Student: The target is a head decoration protein from Enterobacteriaceae, possibly a single domain of it. Its site spans helices, strands and loops, and the binder is an antibody Fv.

Target: MSFFENYGQTFSGRRGYVRDTVVAYVSDGVKQDELVKLSAAIPADLPVGSVVDTTGTLITTAADADYVVVEFAKAGSTAIVVANPYHTILKKSGLITNGVDVNSVVEQLQALHHSFADFATVALRTT

Starting design: VH: QVQLQQSGPRLVRPSQTLSLTCAISGDSISKRHNVWSWIRQSPSRGLEWLGRTRYQLEWDNDYAVSVKSRITVNPDTSRNQFTLQLNSVTPEDTALYYCARLGGDDKDNQYSYWGQGTLVTVSS VL: QSALTQPASVSGSPGQSITISCTGTSSNIMSNNLVTWYQQHPDKAPKVLLYYVSRRASGVSSRFSGSKSGNTASLTISGLQAEDQADYHCSSRNFFSRWVFGGGTKLTVL

Predicted structure:
């Protein structure tokens, strides 16, 4: 059983844009992603939207939030692909916060220059 | 504590290049999430962001549209500093120039740190 | 000229509350929460009061608060004190990840 079936996804057609779960807008298609090389292998699979600390581990407190994963990363990987905060606008609804309060995670990520779609604006929600 | 110390000439002639330096202590220019910017302030324009540099595997620069044809921001990791180079200046470039870290690893909840400012006059 | 519009001046008496507006567009205020407010005393660099619309920087009095609705961010100073007399600037990181500033507001405490 593939891990893609575990996430309830189908891989026919347009499903290759899994990043749209967490990425609302990209201002520079070349610079939208950053590759992070890790000193140790990640201990668990990281689906798109996973919020992790600097080691690639899912957060347990909001203060540890650092990266937002934008490409699926298999457990044992020593590199992850994350959102570039200067060229992406993220969706709060796409974050995987490991049970941590999502509003607190958003505040921490904004302190690290991440931008989020304003859920109060209808125009951003319809794009 | 993070401190930004500016240096550079205060008088520049029209058509020449304005060059300023910002030396950083208490932080690293190449640390992830740190964004190193130049901002200027004048009575006619107020505060105006000019450009920035940041490091993530390579230097990632961006500039305000109004100056992007004339500006370069240069990091120097060996000296832990960054410079502003603004070419072909005119009297409209007369301003108080600041360097700043706008955001970054905000463990102390300060968001930004600013240099002391350098008043640069462009006149013939 | 300025990408964000602020009133040029505002005044109040000690103990009063005042509000300074910062109006932009969908691309620089409404679309994100990266609004920052600075206080600037004469001959000093700007000092952050609020960032991300409403988060107070360390050491900033709870008399300073911020909000955003539509294209307008607001700074409110309650319990106005003489030392609050300064210039106030709003800033946002726009849709293209570039910072923009308002024209500034001079607060006079009468």

Tutor: Every structure and binding effect here is a computed estimate, untested by experiment. Binder residues carry HC for heavy chain or LC for light chain, and unprefixed residues are the target's. Numbering is sequential along each chain.

Student: Each round modifies the working design, the best so far. HC Q56, in CDR-H2, rests against E34. If HC Q56→L were made, would binding suffer?

Tutor: Yes, binding is predicted to suffer, so the glutamine stays. The variant cannot be placed reliably, but a nonpolar leucine is plausibly a poorer neighbour for an acid than an amide is.

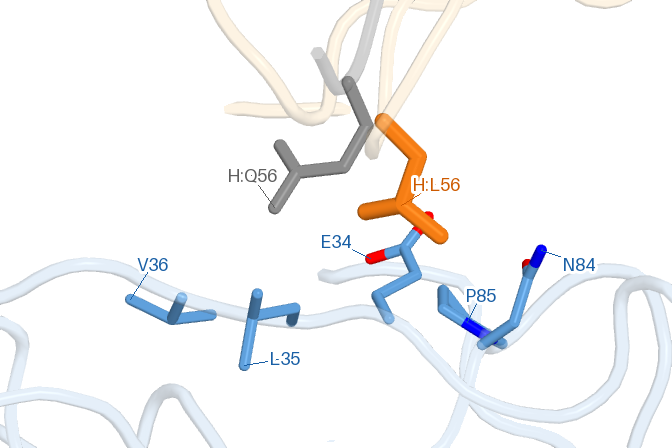
HC Q56→L overlaid on the earlier pose, with the old side chain gray, the new one orange, and target residues including E34 and L35 blue. Each close-up shows one of several predicted models, with close polar atoms joined by dashes; the text goes by what most predictions agree on, which may be fewer bonds.

Student: HC G104, in CDR-H3, hydrogen-bonds to H113 through its backbone. Is the interaction likely to be reinforced by HC G104→W?

Tutor: No, it is predicted to stay about as it is, and the glycine remains. The pose is uncertain, so how such bulk is tolerated is unclear.

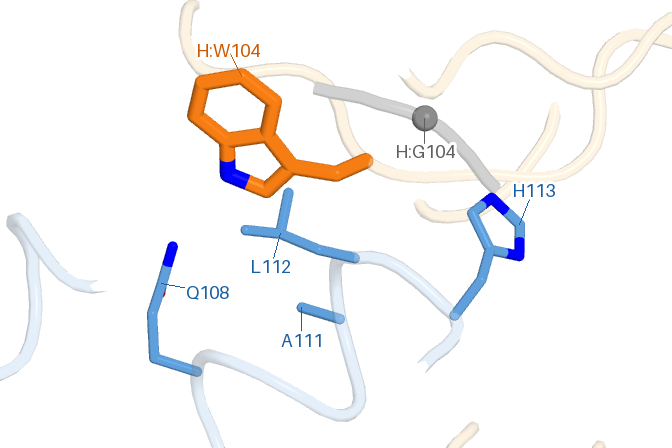
HC G104→W overlaid on the earlier pose, with target A111, L112 and H113.

Student: HC R32, in CDR-H1, forms salt bridges with E34 and D66, and both touches and hydrogen-bonds to Y67. Can I order HC R32→L/G104→A without worrying about losing binding?

Tutor: No, predicted binding drops, and neither mutation is kept. No dependable pose emerges. Removing a positive charge from between acids is a plausible cause, but neither mutation is examined alone.

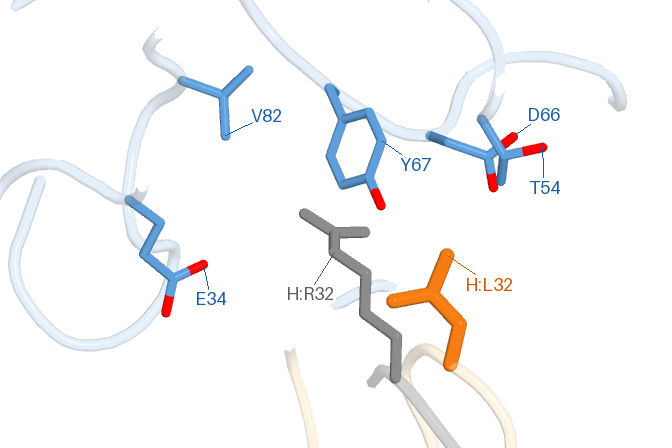
HC R32→L, with target E34, D66 and Y67.

Student: LC S97, in CDR-L3, lies against Y86 and hydrogen-bonds to its backbone. Does LC S97→D make this a weaker binder?

Tutor: Yes, weaker in the prediction, so the serine stays. The new geometry is unresolved, though aspartate cannot donate a hydrogen bond as a hydroxyl does, and its charge may be costly to bury.

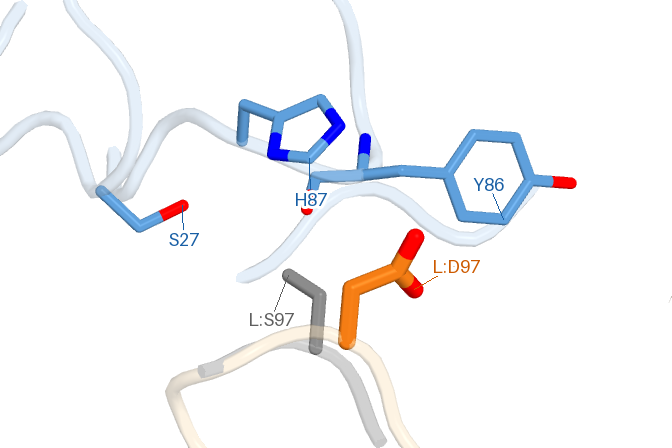
LC S97→D, with target S27, Y86 and H87.

Student: In the same loop, LC R93 touches Y86 and hydrogen-bonds to the backbones of P85 and H113. Does LC R93→K bring about stronger binding?

Tutor: No, modelled binding roughly matches the working design, which keeps its arginine. The pose shifts, and lysine hydrogen-bonds to S115 and the H113 backbone, suggesting that either long, positive donor can serve.

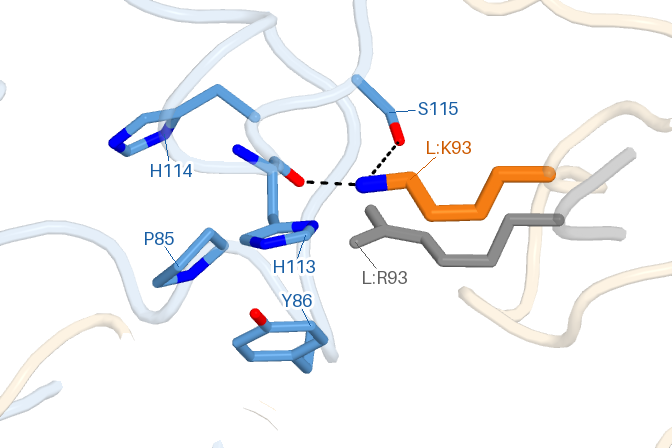
LC R93→K, with target P85, Y86, H113 and S115.

Student: LC M30, in CDR-L1, leans on T121. Does the LC M30→G variant lose or gain affinity?

Tutor: It gains a great deal of predicted affinity and becomes the working design. Glycine only grazes F119, but the binder repositions. HC D60 gains a hydrogen bond to H87, and LC L34 and LC R93 engage Q110, while some contacts go, including that of HC G104 with H113. Removing the side chain, or freeing the backbone, may let the whole interface settle better.

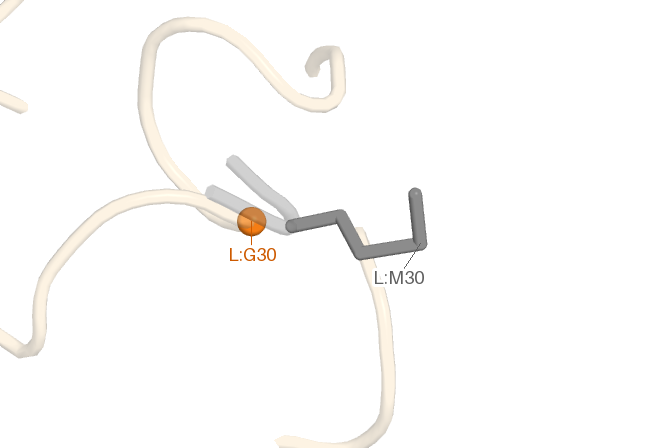
LC M30→G, with the old binder overlaid on the new pose.

Student: LC R55, in CDR-L2, has a salt bridge to E107. If LC R55→K were made, would binding suffer?

Tutor: Yes, it is expected to suffer, so the arginine stays. Lysine preserves the bridge, but the pose moves, and HC D60 and LC R93 lose hydrogen bonds as HC G104 gains others. The cost may lie in that rearrangement.

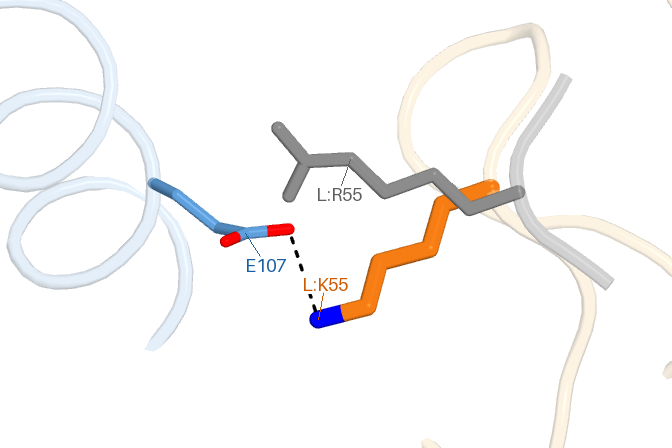
LC R55→K and target E107, with the old binder overlaid on the new pose.

Student: LC N33, in CDR-L1, brushes Q110 and F119. LC F96, in CDR-L3, nestles among Y25, S27, Y86, H87, T88 and I89, with its backbone hydrogen-bonded to S115. Is the interaction likely to be reinforced by LC N33→S/F96→W?

Tutor: No, it is predicted to be severely undermined, and the pair is dropped. Serine brushes only Q110, while tryptophan keeps the same neighbours but loses the S115 bond. This round alone cannot divide the blame.

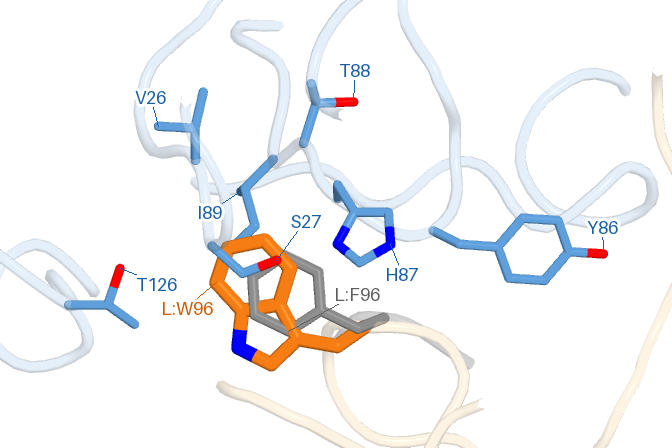
LC F96→W, with target S27, Y86, H87, T88 and I89.

Student: Can I order LC F96→W alone, at that same patch, without worrying about losing binding?

Tutor: No, computed binding drops, so the phenylalanine stays. The pose changes and tryptophan merely skims S27 and Y86, suggesting that the larger ring fits poorly. The pair fares worse still, so LC N33→S probably adds harm in that combination.

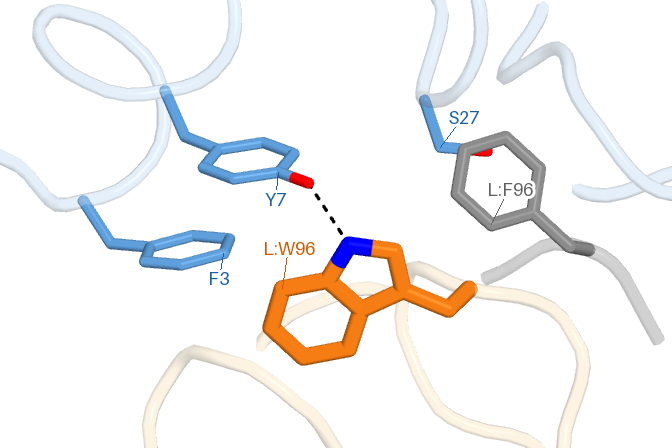
LC F96→W and target F3, Y7 and S27, with the old binder overlaid on the new pose.

Student: HC L57, in CDR-H2, only just reaches E34 and L35, and HC D106, in CDR-H3, has no consistent partner. Does HC L57→S/D106→K make this a weaker binder?

Tutor: No, a stronger one by prediction, and both mutations carry forward. Serine stays in light contact, while lysine forms a salt bridge with E107 as LC R55 loses its own. Swapping negative for positive near an acid plausibly helps, but neither mutation can be credited separately.

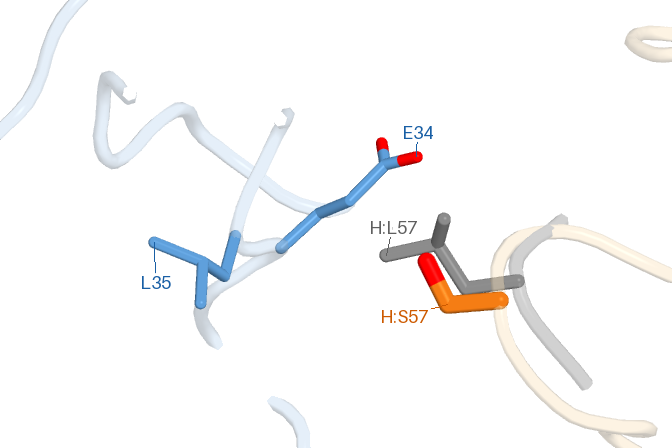
HC L57→S, with target E34 and L35.

Student: LC Y52, in CDR-L2, contacts Q110 and A111 in the starting design but now has no stable contact. Does LC Y52→K bring about stronger binding?

Tutor: Yes, stronger binding is predicted, and it joins the working design. This lysine lightly touches E107. HC K106 leaves E107 for a salt bridge with D66 and hydrogen bonds to the A63 and A65 backbones, though HC Q56 loses a hydrogen bond to E34. The benefit may come from spreading positive charges across separate acids.

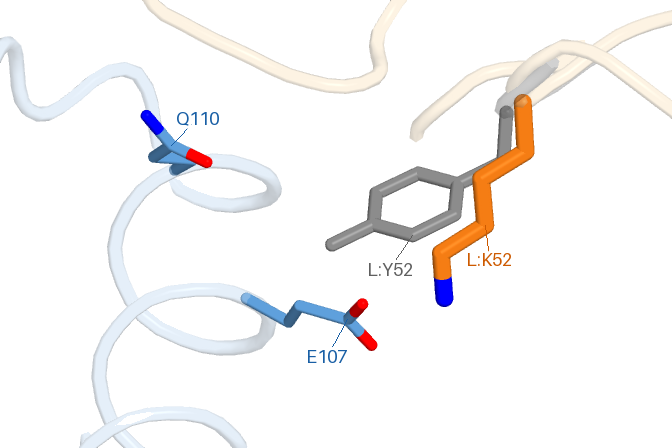
LC Y52→K, with target E107 and Q110.

Student: LC F95, in CDR-L3, sits against I89 and S115. Does LC F95→V lose or gain affinity relative to the working design?

Tutor: It loses predicted affinity and is set aside. Valine reaches the same residues but probably covers them less fully, and HC N109 loses its hydrogen bond to the A111 backbone.

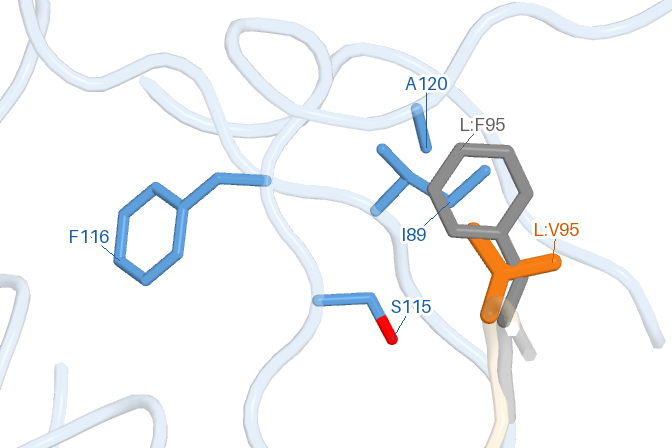
LC F95→V, with target I89, S115, F116 and A120.

Student: If LC F95→L were made instead, beside I89 and S115, would binding suffer?

Tutor: Yes, modelled binding suffers greatly, so the phenylalanine remains. Leucine keeps those neighbours and adds A120. Other contacts form too, but the HC D60 salt bridge to K31 goes, as do hydrogen bonds from HC H33 and HC N109. Since leucine fares worse than the smaller valine, the flat aromatic shape may matter more than size alone.

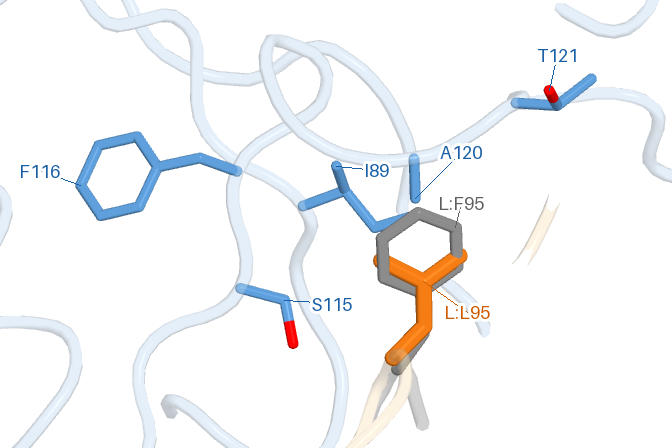
LC F95→L, with target I89, S115, A120 and T121.

Student: HC R54, in CDR-H2, currently hydrogen-bonds to N84 and rests on Y86. Is the interaction likely to be reinforced by HC R54→Y?

Tutor: Yes, reinforcement is predicted, and the working design takes the tyrosine. It still meets Y86, while HC Q56 gains contact with Y86 and a hydrogen bond to E34. HC R32 trades its D66 salt bridge for one with E34, and HC R52 and HC D60 release Y86 and H87, respectively. A ring beside Y86 may seat the surrounding loops better.

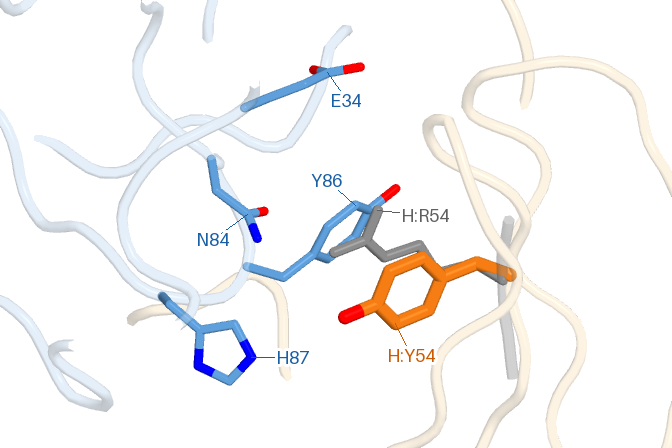
HC R54→Y, with target E34, N84, Y86 and H87.

Student: HC S57 now hydrogen-bonds to E34. Can I order HC S57→K without worrying about losing binding?

Tutor: Yes, binding is expected to hold steady, though without a gain the serine stays. Lysine only grazes E34 and L35, so a nearby acid does not guarantee a salt bridge.

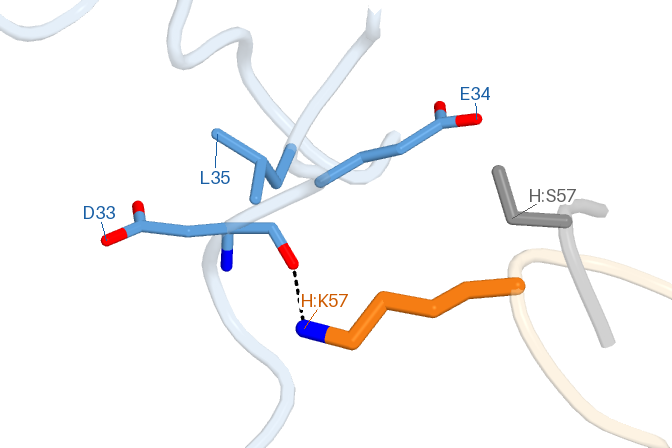
HC S57→K, with target D33, E34 and L35.

Student: LC K52 has a salt bridge with E107 in the working design. Does LC K52→V make this a weaker binder?

Tutor: Yes, far weaker by prediction, so the lysine is retained. Valine lies against Q110 and the binder shifts. HC R32 and HC H33 gain contacts with D66, but LC S31 and LC R93 lose their hydrogen bonds to Q110. Since tyrosine also trails lysine here, positive charge probably matters.

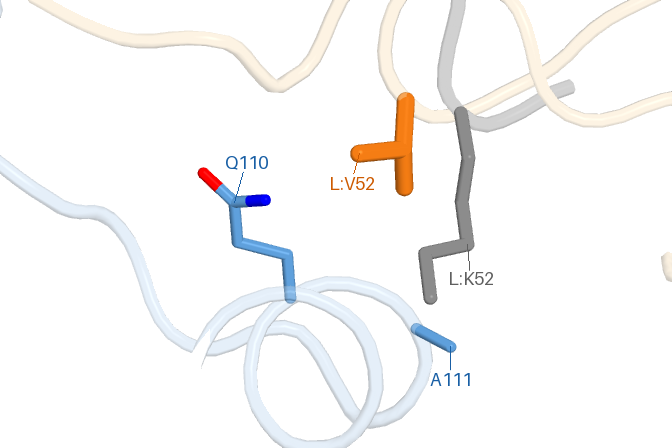
LC K52→V and target Q110 and A111, with the old binder overlaid on the new pose.

Student: Which design is best overall?

Tutor: The one carrying HC R54→Y/L57→S/D106→K and LC M30→G/Y52→K. It is predicted to bind far better than the start, with a confidently modelled interface.

Final design: VH: QVQLQQSGPRLVRPSQTLSLTCAISGDSISKRHNVWSWIRQSPSRGLEWLGRTYYQSEWDNDYAVSVKSRITVNPDTSRNQFTLQLNSVTPEDTALYYCARLGGDKKDNQYSYWGQGTLVTVSS VL: QSALTQPASVSGSPGQSITISCTGTSSNIGSNNLVTWYQQHPDKAPKVLLYKVSRRASGVSSRFSGSKSGNTASLTISGLQAEDQADYHCSSRNFFSRWVFGGGTKLTVL

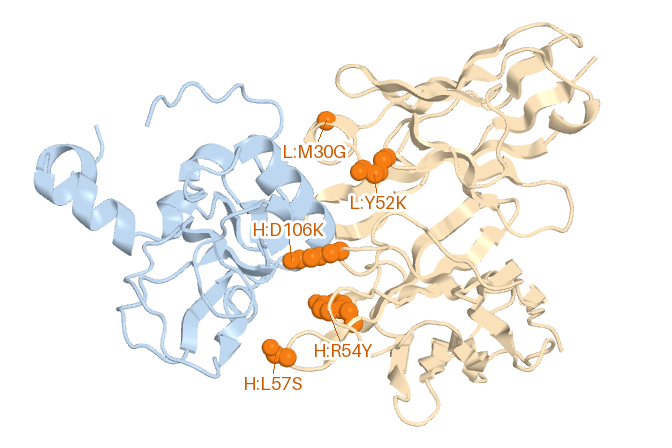
The whole final complex, with the target pale blue, the binder pale orange, and side chains that differ from the start as orange spheres.

Student: What does this target want from a binder?

Tutor: The predictions favor aromatic rings on the surface around Y86 and I89: phenylalanine at LC 95 and LC 96, and tyrosine at HC 54. They also favor complementary charges, pairing HC R32 with E34, HC K106 with D66, LC K52 with E107, and HC D60 with K31. Hydrogen bonds from HC Q56, LC S97 and a long positive side chain at LC 93 support these, and glycine is much preferred to methionine at LC 30.

They argue against valine or leucine at LC 95, tryptophan at LC 96, aspartate at LC 97, and nonpolar replacements facing acids at HC 56 or LC 52. Even a conservative swap such as LC R55→K can lower predicted binding, so judge each mutation by the whole interface.